# Exploring a nanobody interface with a DUF2508 protein

The target is a DUF2508 domain-containing protein from Clostridiaceae.

Target sequence: MNRYSVVQYLLRKGSKYTPKQKKLLKDIEMARQELERCRIYFDTVKDPHLVDYAIYMEEAAKAKYMYLLNEMKKNKIKLKYKNISKNLDNNRKLS

Starting nanobody, numbered sequentially: DVQLQESGGGSVQAGGSLTLSCTASGLVSRLRYIGWYRQAPGKERELIATITDSRMILYKDSVQGRFIITRDNTGDNTKSTVTLQMNRLKPEDTAVYYCNTYDKVTGEHTWGQGTRVTVSS

Predicted complex (target, then binder):
Amino acid sequence: MNRYSVVQYLLRKGSKYTPKQKKLLKDIEMARQELERCRIYFDTVKDPHLVDYAIYMEEAAKAKYMYLLNEMKKNKIKLKYKNISKNLDNNRKLS
Amino acid sequence: DVQLQESGGGSVQAGGSLTLSCTASGLVSRLRYIGWYRQAPGKERELIATITDSRMILYKDSVQGRFIITRDNTGDNTKSTVTLQMNRLKPEDTAVYYCNTYDKVTGEHTWGQGTRVTVSS
């Protein structure tokens, strides 16, 4: 499990981002972590009635994460570092 | 009221491929998802792949990258067919595979009768 994210790295260097951009980066990281938790829950749940819950949770988490990624694009937060772009591409495999 | 028809099981050697099919008929517009469970000997039934009414696809980690679930887009309101392409099969994939669906109006699951898949080393 990767304990560090590219977004957390960016926030540590955050003097170059506006307060609005910093908040958006934090929101994206929180949404990424929630989506990861939902995926883990889906992988472990066995009761078919809890599977329904797990699917709804993951759909909601994915929708929020995708919304925030689009907000990042609208707010012109560009991916200037190779490892940042690589990390975001790996997260797209969750679909 | 939904009826499920499964097909496509059988025996293959490790590394081989099989395709399973599940056709749901009846009130298919109410289905939240159609998915595949499997039950290996001595194990609990586990969900391995599903496709939702919003076209989101979810896989259990053990089959991710090897299994591909797809849904027929014919537009027939009385039937929906879901296919599970199983590639690079391993002996641990040996199980009875069950089609399952969830009716979002009643909250009820419907199960197929199961189709056996045997993967020999």

All structures and binding effects here are computed, and only experiments could confirm them.

## 1. Leucine in place of His109

With leucine in place of His109 in the binder's CDR3 loop, predicted affinity rises. Histidine rests against target Pro48 and hydrogen-bonds to target Asp52. Leucine gives up that bond, keeps Pro48 and adds target His49, suggesting that nonpolar packing is worth more here.

Elsewhere, binder Arg32 gains contact with Asp52, and binder Thr52 trades a hydrogen bond to target Glu59 for contact with target Ile55. This candidate becomes the template, the best design so far and the basis for further replacements.

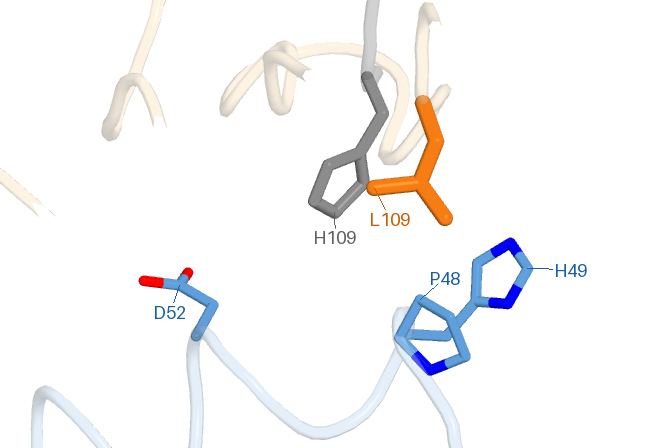
Leucine (new, orange) in place of binder His109 (old, gray), with target Pro48, His49 and Asp52 (blue). Dashes in these pictures mark polar contacts in a single prediction; only those that persist from model to model count as bonds in the text.

## 2. Alanine in place of Thr50

Alanine in place of Thr50, in the binder's CDR2, is predicted to be harmful. Threonine lies against target Phe42 and Ile55, and alanine may be too small to cover this hydrophobic patch. The candidate cannot be placed reliably on the target, so its contacts are unknown. The template keeps Thr50.

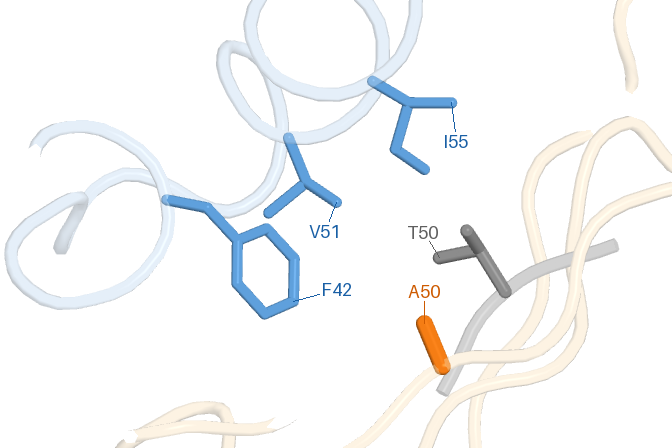
Alanine in place of binder Thr50, with target Phe42, Val51 and Ile55.

## 3. Glutamate in place of Leu109

Predicted affinity falls sharply with glutamate in place of binder Leu109. No dependable structure shows what becomes of leucine's contacts with target Pro48 and His49. A carboxylate is costly to bury against proline, and nearby target Asp52 may repel it. Leucine stays.

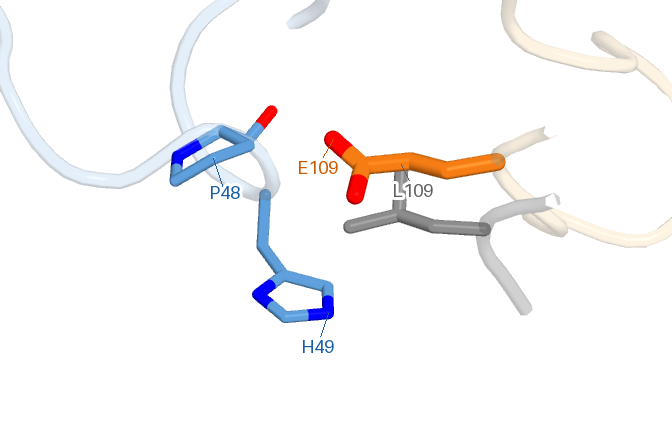
Glutamate in place of binder Leu109, with target Pro48 and His49.

## 4. Phenylalanine in place of Met56

A candidate with phenylalanine in place of Met56, in the binder's CDR2, outperforms the template in silico. Methionine touches target Glu58, Glu59 and Lys62. The ring keeps Glu59 and Lys62 but exchanges Glu58 for the hydrophobic target Ile55.

Its broad face probably suits both the isoleucine and the carbon stems of the charged residues. The gain comes even though binder Ser54 loses its hydrogen bond to Glu59. Phe56 joins Leu109 in the template.

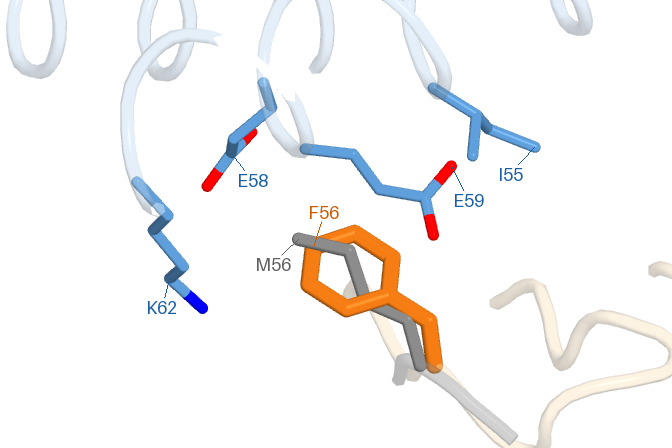
Phenylalanine in place of binder Met56, with target Ile55, Glu58, Glu59 and Lys62.

## 5. Proline in place of Thr50

Proline in place of binder Thr50 brings a large decrease in predicted affinity. It retains threonine's contacts with target Phe42 and Ile55 and even adds target Val51, so the contacts do not explain the loss. Proline restricts the backbone and lacks an amide hydrogen, which may disturb the binder's own structure. The template is unchanged.

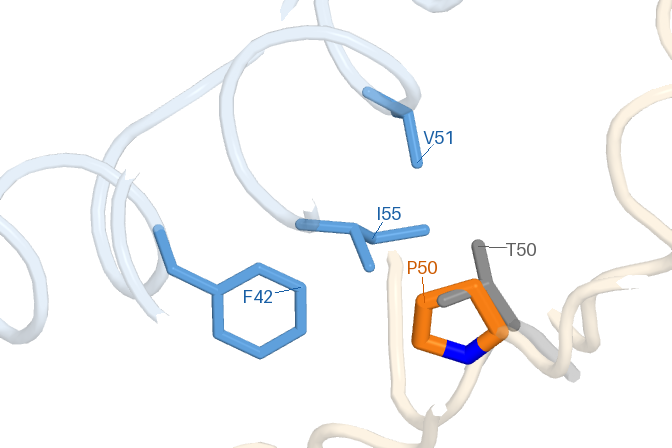
Proline in place of binder Thr50, with target Phe42, Val51 and Ile55.

## 6. Asparagine in place of Phe56

With asparagine in place of binder Phe56, the candidate underperforms badly in silico. Asparagine touches and hydrogen-bonds to target Glu59, but loses the ring's contacts with target Ile55 and Lys62. Apparently neither that bond nor an added contact between binder Tyr37 and target Pro48 makes up for the lost packing. Phe56 is retained.

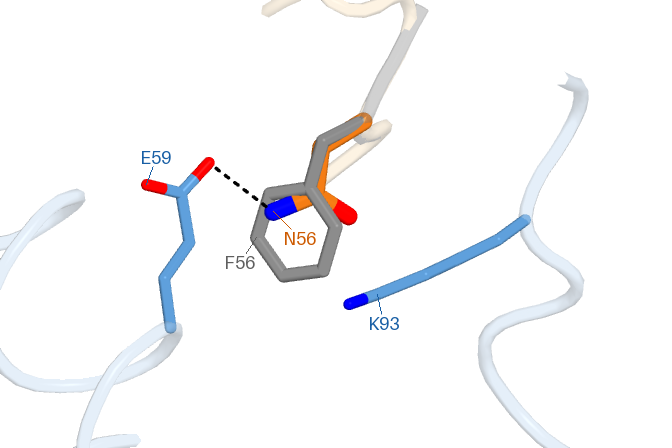
Asparagine in place of binder Phe56, with the old binder overlaid on the new pose and target Glu59 and Lys93 shown.

## 7. Replacements at 33, 56, 58 and 59

This binder has histidine in place of Tyr33 in CDR1, plus tyrosine in place of Phe56, valine in place of Leu58 and phenylalanine in place of Tyr59 in CDR2. Predicted affinity falls steeply, and none is kept.

In the template, Tyr33 covers target Val51, Asp52 and Ile55, Phe56 also meets Ile55, and Leu58 touches target Phe42, Ile55 and Glu58. The backbone of Tyr59 hydrogen-bonds to target Arg39. Smaller side chains at 33 and 58 could loosen the packing around Ile55, but the new arrangement is uncertain and no single replacement can be blamed.

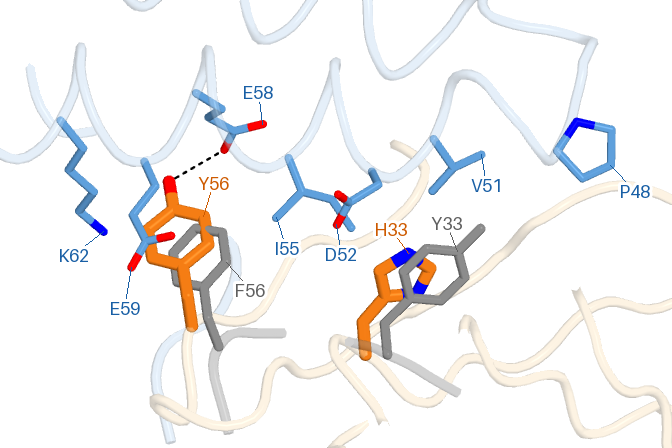
Tyrosine in place of binder Phe56 and histidine in place of binder Tyr33, with target residues including Val51, Asp52, Ile55 and Glu59.

## 8. Replacements at 32, 33, 52 and 109

The binder receives proline in place of Arg32, arginine in place of Tyr33, aspartate in place of Thr52 and valine in place of Leu109. Together they are predicted to be very harmful.

The template's Arg32, in CDR1, forms salt bridges with target Asp52 and Glu59 and a hydrogen bond with target Tyr56, none of which a proline side chain can make. The replacements at 33 and 52 put charges where the binder meets target Ile55, while valine shortens the side chain facing target Pro48. Without a trustworthy structure, any of these could contribute. The template stands.

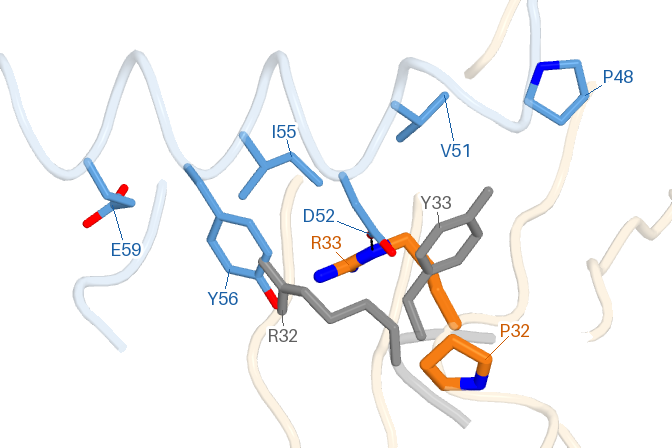
Arginine in place of binder Tyr33 and proline in place of binder Arg32, with target residues including Asp52, Ile55, Tyr56 and Glu59.

## 9. Leucine in place of Phe56

Predicted affinity decreases greatly with leucine in place of binder Phe56. Leucine still meets target Ile55 and Glu59 but no longer reaches target Lys62, and binder Arg32 loses its salt bridge to Glu59. Target Pro48 gains a backbone hydrogen bond from binder Tyr33 and contact with binder Tyr37, evidently too little to compensate. Hydrophobicity alone seems insufficient at 56, and phenylalanine stays.

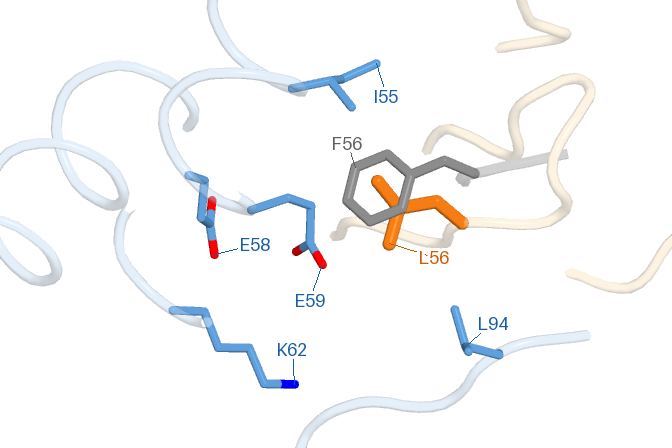
Leucine in place of binder Phe56, with target Ile55, Glu58, Glu59, Lys62 and Leu94.

## 10. Replacements at 30, 55, 102 and 107

This binder has asparagine in place of Arg30 in CDR1, glycine in place of Arg55 in CDR2, and both leucine in place of Tyr102 and lysine in place of Gly107 in CDR3. Predicted affinity increases.

Binder positions 30 and 55 make no lasting contact with the target before or after. Leu102 lies against target Asp52 as tyrosine does, and position 107 only grazes target His49 either way. Binder Arg32 even loses its salt bridge to target Glu59. The contacts leave the gain unexplained, so the credit belongs to the group, and all four enter the template.

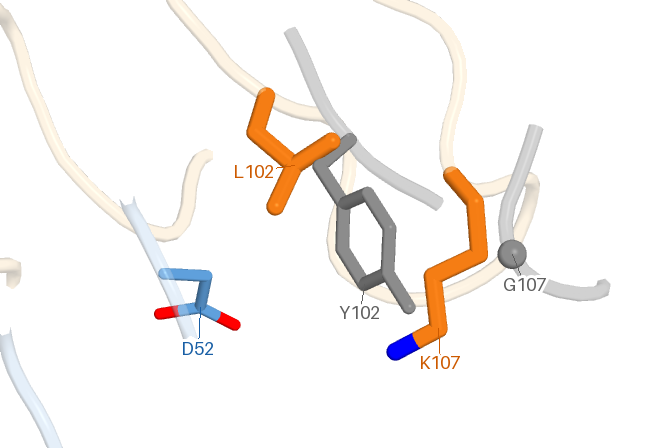
Leucine in place of binder Tyr102 and lysine in place of binder Gly107, with target Asp52.

## 11. Leucine in place of Phe56 on the updated template

Leucine in place of binder Phe56 again underperforms in silico by a wide margin. Of the ring's target partners, it keeps Glu59 and loses Ile55 and Lys62. Binder Arg32 also loses its hydrogen bond to target Tyr56. In both backgrounds, branched leucine appears unable to span the surface that the flat ring covers, and it is not adopted.

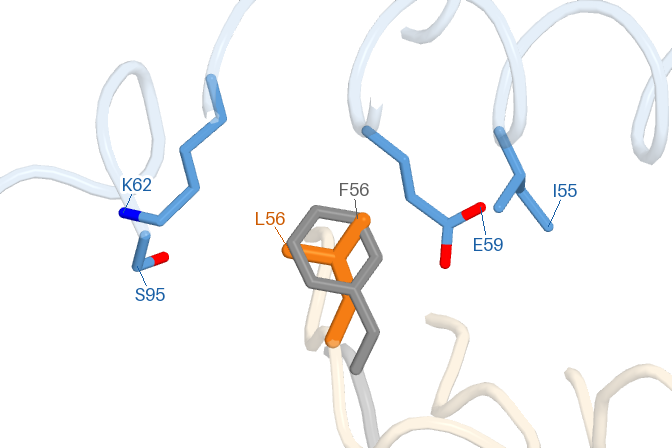
Leucine in place of binder Phe56, with target Ile55, Glu59, Lys62 and Ser95.

## 12. Asparagine in place of Phe56 on the updated template

With asparagine in place of binder Phe56, predicted affinity falls. As before, the amide hydrogen-bonds to target Glu59 while the contacts with target Ile55 and Lys62 disappear. Binder Arg32 recovers its salt bridge to Glu59, yet these polar gains seem to matter less than the ring's packing. The template keeps Phe56.

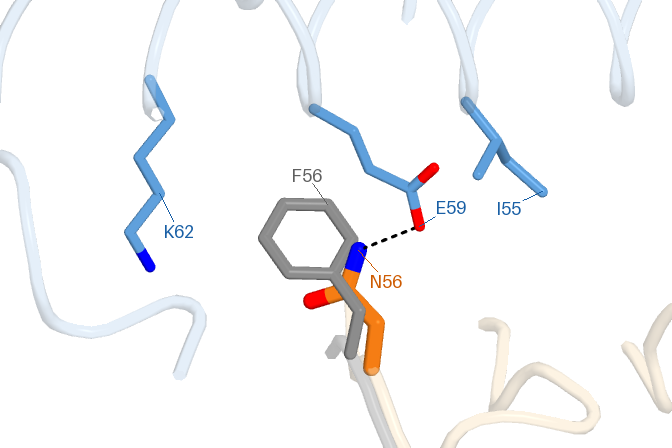
Asparagine in place of binder Phe56, with target Ile55, Glu59 and Lys62.

## 13. Methionine in place of Tyr33

Methionine in place of binder Tyr33 is predicted to be strongly harmful. Tyrosine spreads across target Val51, Asp52 and Ile55, whereas methionine touches only Val51. A slender, flexible chain is probably a poor substitute for a rigid ring on this helical surface. Tyr33 remains.

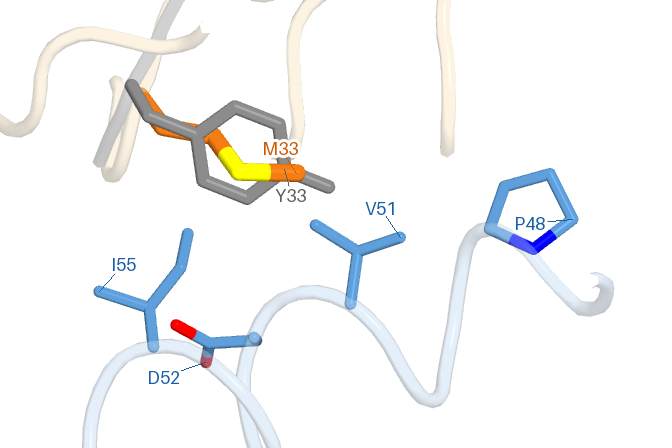
Methionine in place of binder Tyr33, with target Pro48, Val51, Asp52 and Ile55.

## 14. Replacements at 32, 59, 107 and 109

Here the binder carries lysine in place of Arg32, histidine in place of Tyr59, isoleucine in place of Lys107 and aspartate in place of Leu109. Predicted affinity decreases sharply, and the set is dropped.

Binder positions 59 and 107 only brush the target in the template, so the others are likelier causes. Lysine may not reproduce arginine's bonds to target Asp52 and Tyr56, and aspartate puts an acid beside target Pro48, as in candidate 3. Neither effect is isolated, and the modelled complex is too uncertain to check them.

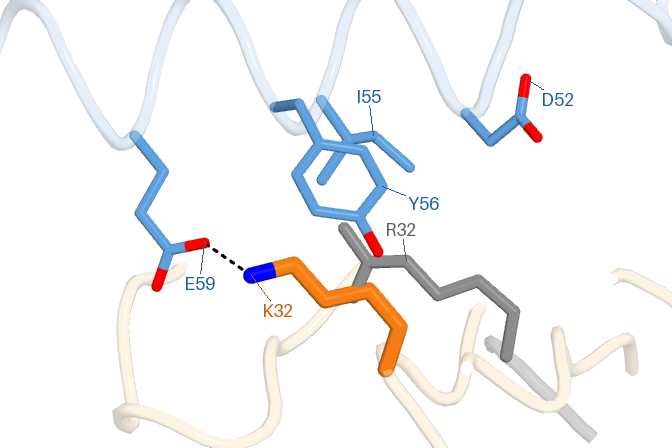
Lysine in place of binder Arg32, with target Asp52, Ile55, Tyr56 and Glu59.

## 15. Replacements at 56, 58, 107 and 109

A binder with methionine in place of Phe56, isoleucine in place of Leu58, glycine in place of Lys107 and histidine in place of Leu109 greatly underperforms in silico. Its contacts cannot be assigned with confidence. The loss is consistent with undoing the gains of candidates 1 and 4, although isoleucine's different branching might also fit poorly against target Phe42 and Ile55. None is carried forward.

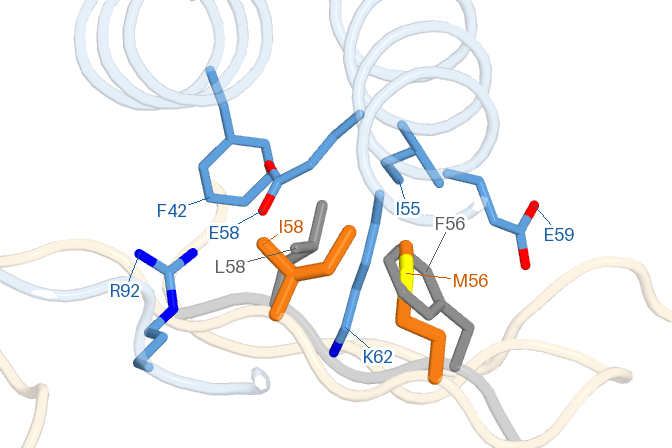
Isoleucine in place of binder Leu58 and methionine in place of binder Phe56, with target residues including Phe42, Ile55, Glu58 and Lys62.

## 16. Glutamine in place of Leu109

Glutamine in place of binder Leu109 lowers predicted affinity. It stays against target Pro48 and hydrogen-bonds to that residue's backbone, but loses leucine's contact with target His49. As with the original histidine, a hydrogen bond seems not to repay the loss of nonpolar packing. Leu109 stays.

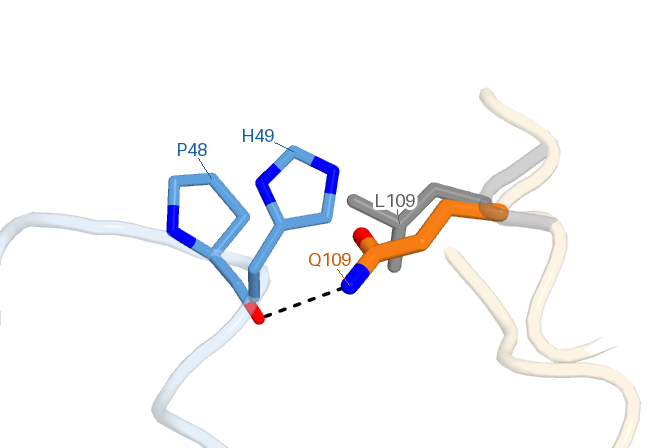
Glutamine in place of binder Leu109, with target Pro48 and His49.

## The resulting design

Candidate 10 is the best overall, differing from the start by Asn30, Gly55, Phe56, Leu102, Lys107 and Leu109. It far outperforms the starting nanobody in silico, and its interface is predicted with moderate confidence.

Final sequence: DVQLQESGGGSVQAGGSLTLSCTASGLVSNLRYIGWYRQAPGKERELIATITDSGFILYKDSVQGRFIITRDNTGDNTKSTVTLQMNRLKPEDTAVYYCNTLDKVTKELTWGQGTRVTVSS

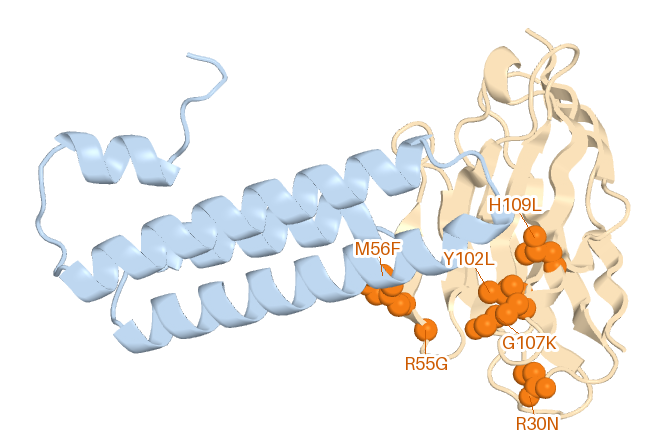
The final complex, with the target pale blue, the binder pale orange and side chains that differ from the start as orange spheres.

## What this target wants from a binder

The predictions favor broad packing around target Ile55. Aromatic rings fare best at binder positions 33 and 56: tyrosine across target Val51, Asp52 and Ile55, and phenylalanine from Ile55 to target Lys62. Binder Thr50 and Leu58 cover target Phe42 and Ile55, while leucine is the preferred side chain at binder position 109, against target Pro48 and His49. Binder Arg32 supplies polar bonds to target Asp52 and Tyr56, though it is never tested alone.

On the binder, the predictions argue against polar or acidic residues at 109, smaller or more flexible substitutes for either ring, and alanine or proline at 50. At both 56 and 109, they favor a well-fitted nonpolar side chain over one that adds a hydrogen bond.